Designing a nanobody against the hydrogenase assembly chaperone HypC/HupF

The target, HypC/HupF from Thermoprotei: MGVPGRVVKILEEGLALVDFGGIQREVDVSFIPDVKPGDYVVVHAGVAVSRLDPQAAEEALQAWRRLLDEMDRLIEERLSEVESSARS

The starting nanobody: QVQLVESGGGLVQAGGSLRLSCAASGLTSSISVMGWFRQAPGKEREFVAAISRLGSTLYADSVKGRFTISRDNSKNTQYLQMNSLKPEDTAVYYCAAQLKGRGFLNPDDLYWGQGTQVTVSS

The site spans the target's strand residues L15, D28, H44 and V47 to V49, and its loop residues E13, G14, S30 to P33 and A45. Initially, the nanobody's V33, A50, S52, S56 and L58 surround target F31, while S52 and S56 hydrogen-bond to target D28.

Every structure and outcome here is computed, and none is measured. Numbering is sequential along each chain, with no antibody scheme, and residues belong to the nanobody unless marked as the target's. Each round mutates the parent sequence, meaning the best design so far.

1. Problem: What happens in CDR2 with L to M at position 54 and L to F at position 58? Solution: Predicted affinity is much lower. L54 rests against target L15 and D28, and L58 against target F31, but the variant cannot be placed reliably. Both replacements are hydrophobic, so shape may matter. The parent stays.

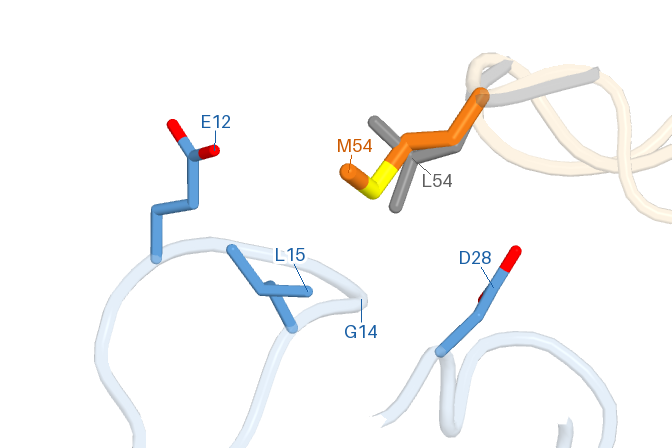
L to M at position 54, overlaid on the parent's pose near target L15 and D28, with old side chains gray, new ones orange and target residues blue. The close-ups each come from a single predicted structure, whose polar contacts are dashed; only those that persist from model to model count as bonds in the text.

2. Problem: What about L to G at position 54, with G to T at position 103 in CDR3? Solution: This pair falls far behind in the prediction, with no dependable pose. Glycine removes the side chain covering target L15, and threonine adds a branch beside target P33. Either could be responsible.

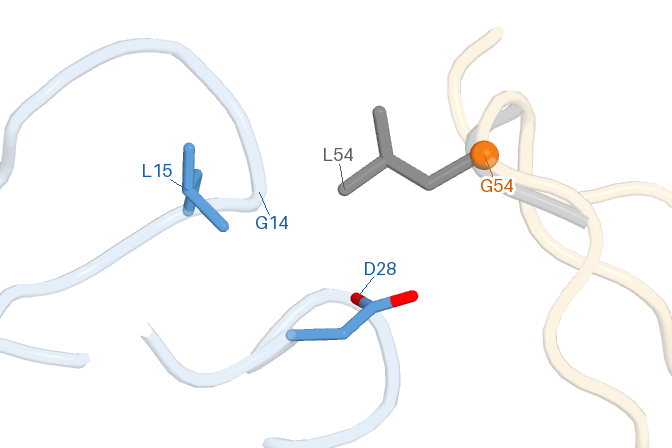
L to G at position 54, overlaid on the parent's pose near target G14, L15 and D28.

3. Problem: How does L to I at position 54 fare alone? Solution: The predicted effect is negative. Isoleucine keeps the contact with target D28 but loses target L15, probably because it branches closer to the backbone. Leucine stays.

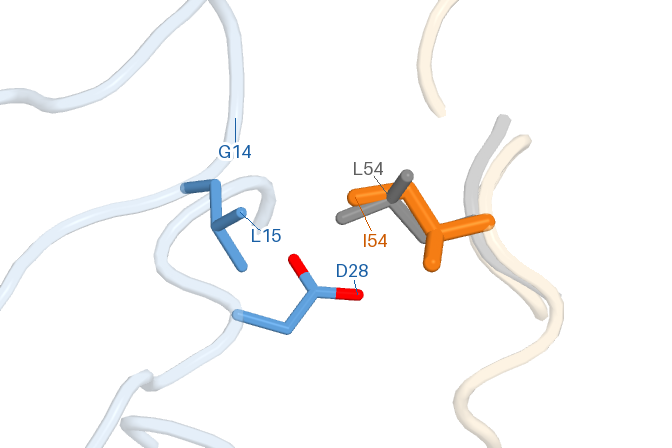
L to I at position 54, with target G14, L15 and D28.

4. Problem: What follows from S to A at position 32 in CDR1 and L to F at position 105 in CDR3? Solution: Predicted affinity is higher, and this becomes the parent sequence. Position 32 only grazes the target, at E13 before and S30 after. L105 has no lasting contact, whereas F105 lies against target F31 and V49, a hydrophobic patch suited to a ring. Elsewhere, L58 reaches target V47, F104 meets target F31, and K100 forms a salt bridge with target E13. F105 is the likelier contributor, though it is not tested alone.

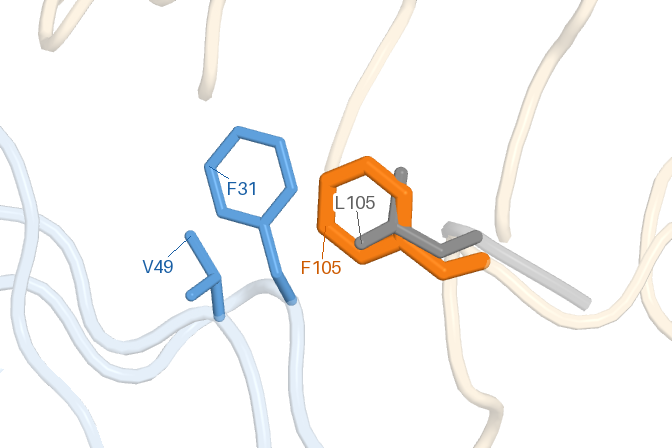
L to F at position 105 near target F31 and V49, with the old binder overlaid on the new pose.

5. Problem: What do R to W at position 102 and F to W at position 105 do in CDR3? Solution: The variant comes out behind in the prediction. R102 brushes target S30 through P33, and W102 only P33. W105 merely skims target F31 and V49, so the larger ring may fit less closely. Neither is kept.

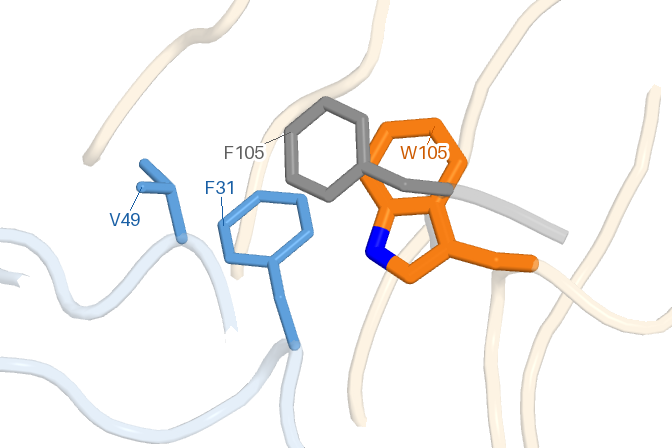
F to W at position 105, with target F31 and V49.

6. Problem: How does CDR2 respond to A to M at position 50 and L to Y at position 58? Solution: Predicted affinity drops sharply, and no trustworthy pose emerges. Both original residues touch target F31, and L58 also meets target V47. Two larger side chains may crowd that space.

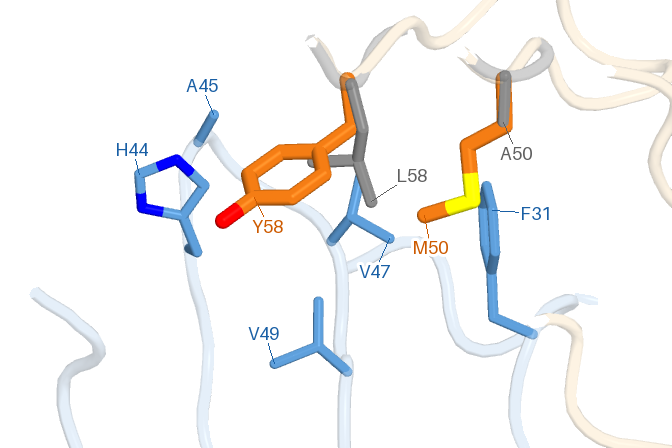
A to M at position 50 and L to Y at position 58, overlaid on the parent's pose near target F31, H44, A45, V47 and V49.

7. Problem: What is the effect of K to R at position 100 in CDR3? Solution: It is negative in the prediction, so lysine stays. Both residues lie against target E13 and form a salt bridge with it, leaving the difference unexplained by the contacts.

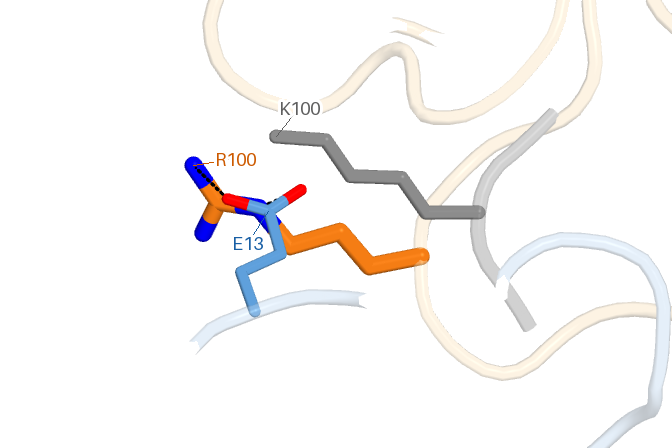
K to R at position 100, with target E13.

8. Problem: What comes of V to L at position 33 in CDR1 and G to L at position 103? Solution: The predicted effect is strongly negative, and the binding geometry becomes uncertain. V33 sits against target S30 and F31, and G103 just reaches target F31 and P33. Added bulk at either position could obstruct this loop.

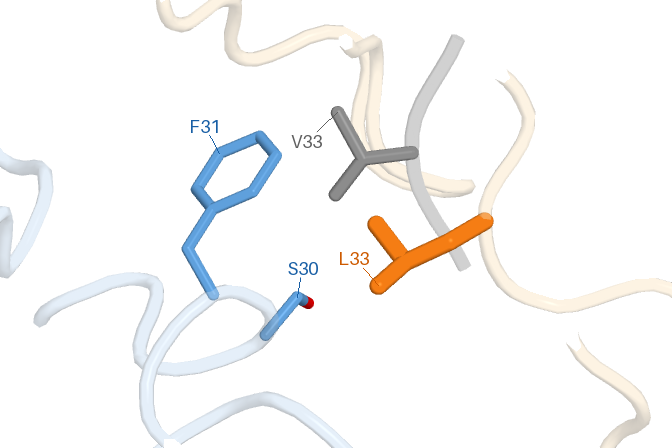
V to L at position 33, with target S30 and F31.

9. Problem: What about F to I at position 105? Solution: Predicted affinity is far lower. Isoleucine loses target F31 and V49, and the nanobody shifts. L54 leaves target G14, L58 leaves target V47, and Q98 loses its hydrogen bond to the backbone of target S30. S56 gains target V47 and G101 a backbone hydrogen bond to target E13, evidently too little compensation. The phenyl ring appears to steady the whole interface.

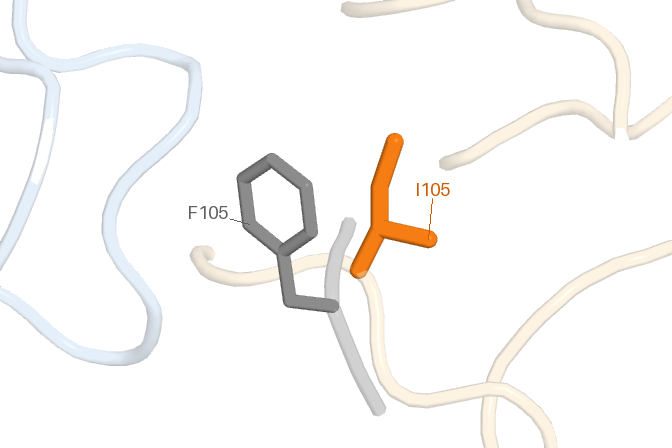
F to I at position 105, with the old binder overlaid on the new pose and no target residue close enough to draw.

10. Problem: How do G to E at position 103 and F to L at position 105 fare? Solution: They come out far behind in the prediction, without a reliable pose. The ring against target F31 and V49 is gone, and a charge arrives beside nonpolar target F31 and P33. Both may cost something.

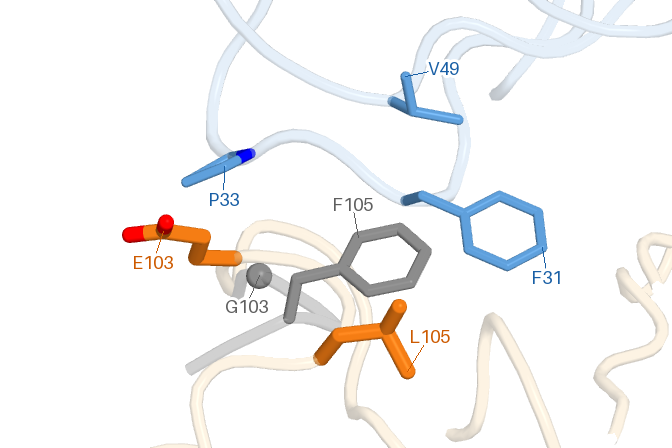
G to E at position 103 and F to L at position 105, overlaid on the parent's pose near target F31, P33 and V49.

11. Problem: What does A to V at position 50 do alone? Solution: Predicted affinity is much lower. Valine still touches target F31, and S56 gains target V47, but L54, L58 and Q98 lose the same contacts as in round 9. The extra methyl groups probably nudge the partners out of register, so alanine stays.

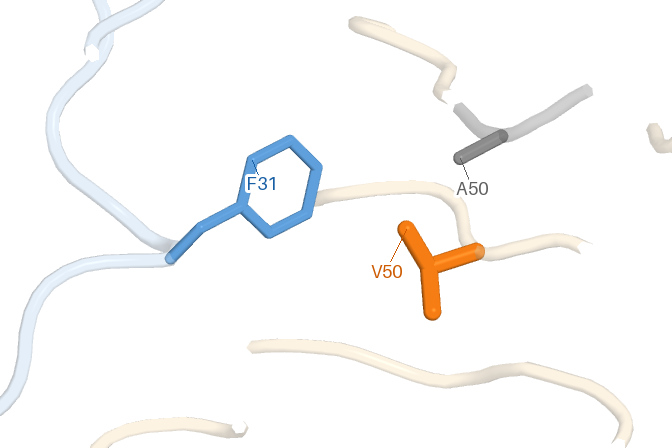
A to V at position 50, with target F31.

12. Problem: What happens in CDR3 with G to D at position 101 and R to S at position 102? Solution: The prediction shows a large negative effect and no settled pose. G101 lightly touches target P33 and D34, and R102 target S30 through P33. An aspartate near target D34 could be repelled, or the loop may need glycine's flexibility or arginine's reach.

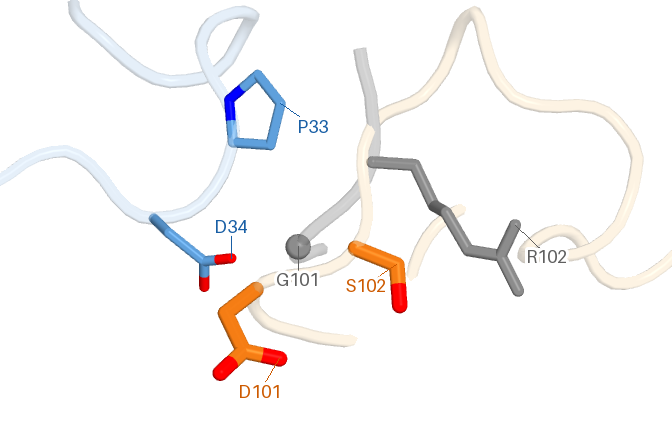
G to D at position 101 and R to S at position 102, with target P33 and D34.

13. Problem: What about L to F at position 54 and G to I at position 103? Solution: The variant lands far behind in the prediction. F54 adds target E12 to leucine's contacts, and I103 presses on target P33. R53 gains a salt bridge to target E12, and S56 and G101 gain the contacts seen in round 9. However, V33 and Q98 lose their contacts with target S30, and L58 loses target V47. The new bulk seems to displace more valuable interactions.

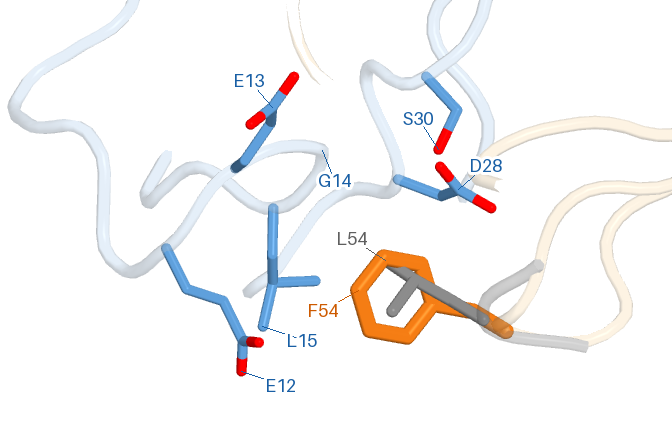
L to F at position 54, with target E12, E13, G14, L15, D28 and S30.

14. Problem: How does CDR3 respond to Q to I at position 98 and F to M at position 104? Solution: Predicted affinity falls steeply, with no convincing placement. Both parent residues touch target F31, and F104 also forms a backbone-to-backbone hydrogen bond with it. Isoleucine cannot replace Q98's hydrogen bond to target S30, and methionine lacks a ring. Either loss may matter.

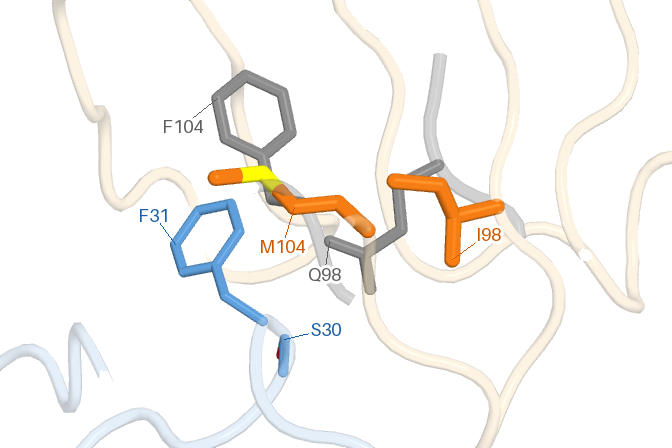
Q to I at position 98 and F to M at position 104, with target S30 and F31.

15. Problem: What is the effect of F to W at position 104? Solution: The variant comes out ahead in the prediction and becomes the parent sequence. W104 keeps both the backbone hydrogen bond and the contact with target F31, although F105 loses touch with that residue. The broader ring may cover it better, but no new contact accounts for the gain.

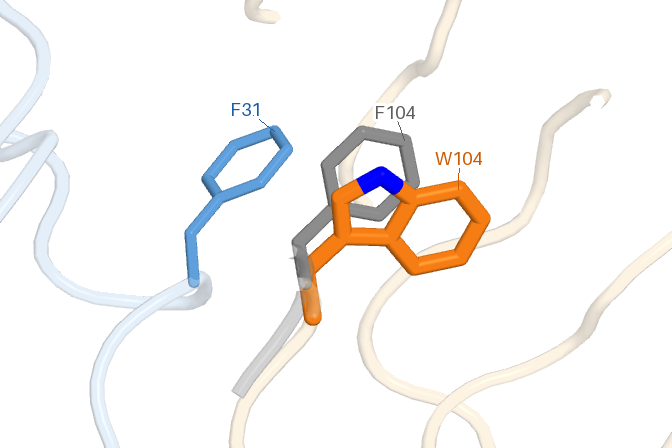
F to W at position 104, with target F31.

16. Problem: What follows from G to S at position 103 and P to R at position 107 in CDR3? Solution: The predicted effect is positive, and both mutations are carried forward. S103 brushes target I32 as well as F31 and P33, while position 107 has no lasting contact either way. Q98 and F105 gain target F31, F105 also reaches target I32, and L58 loses target V49. Either mutation might reshape the loop.

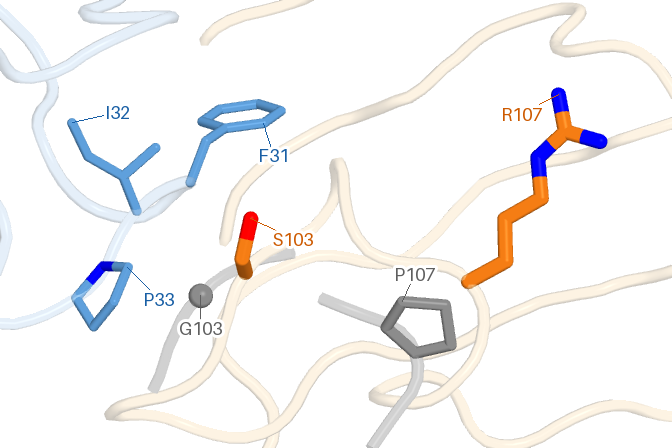
G to S at position 103 and P to R at position 107, with target F31, I32 and P33.

17. Problem: What do S to N at position 52 and S to R at position 56 do in CDR2? Solution: Predicted affinity is far lower, and the pose is unresolved. Both serines hydrogen-bond to target D28, and S52 also touches target F31. The replacements can donate hydrogen bonds too, but may be too long for this space. The parent stays.

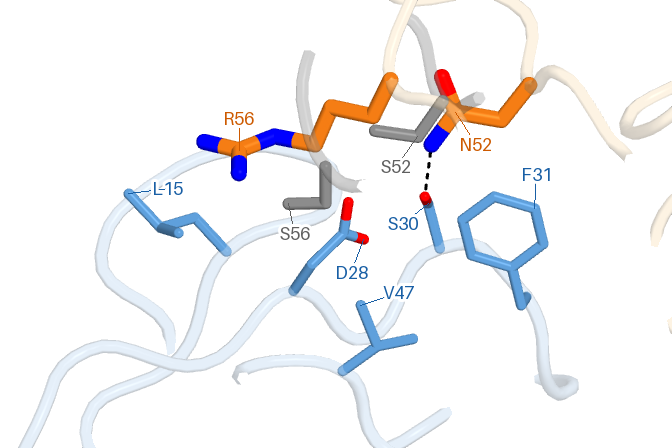
S to N at position 52 and S to R at position 56, with target L15, D28, S30, F31 and V47.

The best design comes from round 16 and carries A32, S103, W104, F105 and R107. It is far ahead of the start in the prediction, with a confidently modelled interface.

Its sequence: QVQLVESGGGLVQAGGSLRLSCAASGLTSSIAVMGWFRQAPGKEREFVAAISRLGSTLYADSVKGRFTISRDNSKNTQYLQMNSLKPEDTAVYYCAAQLKGRSWFNRDDLYWGQGTQVTVSS

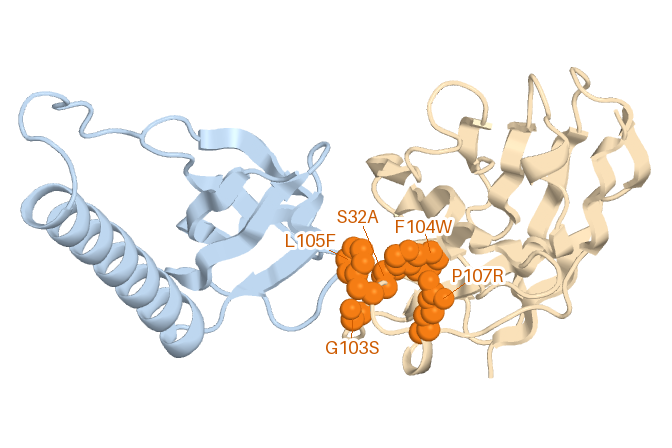
The final complex, with the target pale blue, the binder pale orange and side chains that differ from the start as orange spheres.

The predictions favor a close fit around target F31, with tryptophan at 104, phenylalanine at 105 reaching target I32 and V49, and a small alanine at 50. They favor leucine at 54 against target L15 and lysine at 100 against target E13. The best design also keeps V33 and L58 beside target F31, short hydrogen-bond donors at 52 and 56 for target D28, and Q98 for the backbone of target S30, although these are only changed in pairs.

The predictions argue against enlarging position 50, removing the ring at 105, and assuming that similar residues are interchangeable at 54 or 100. Anything larger than serine at 103 appears only in pairs that fall far behind, and new contacts seem a poor trade for those with target S30 and V47.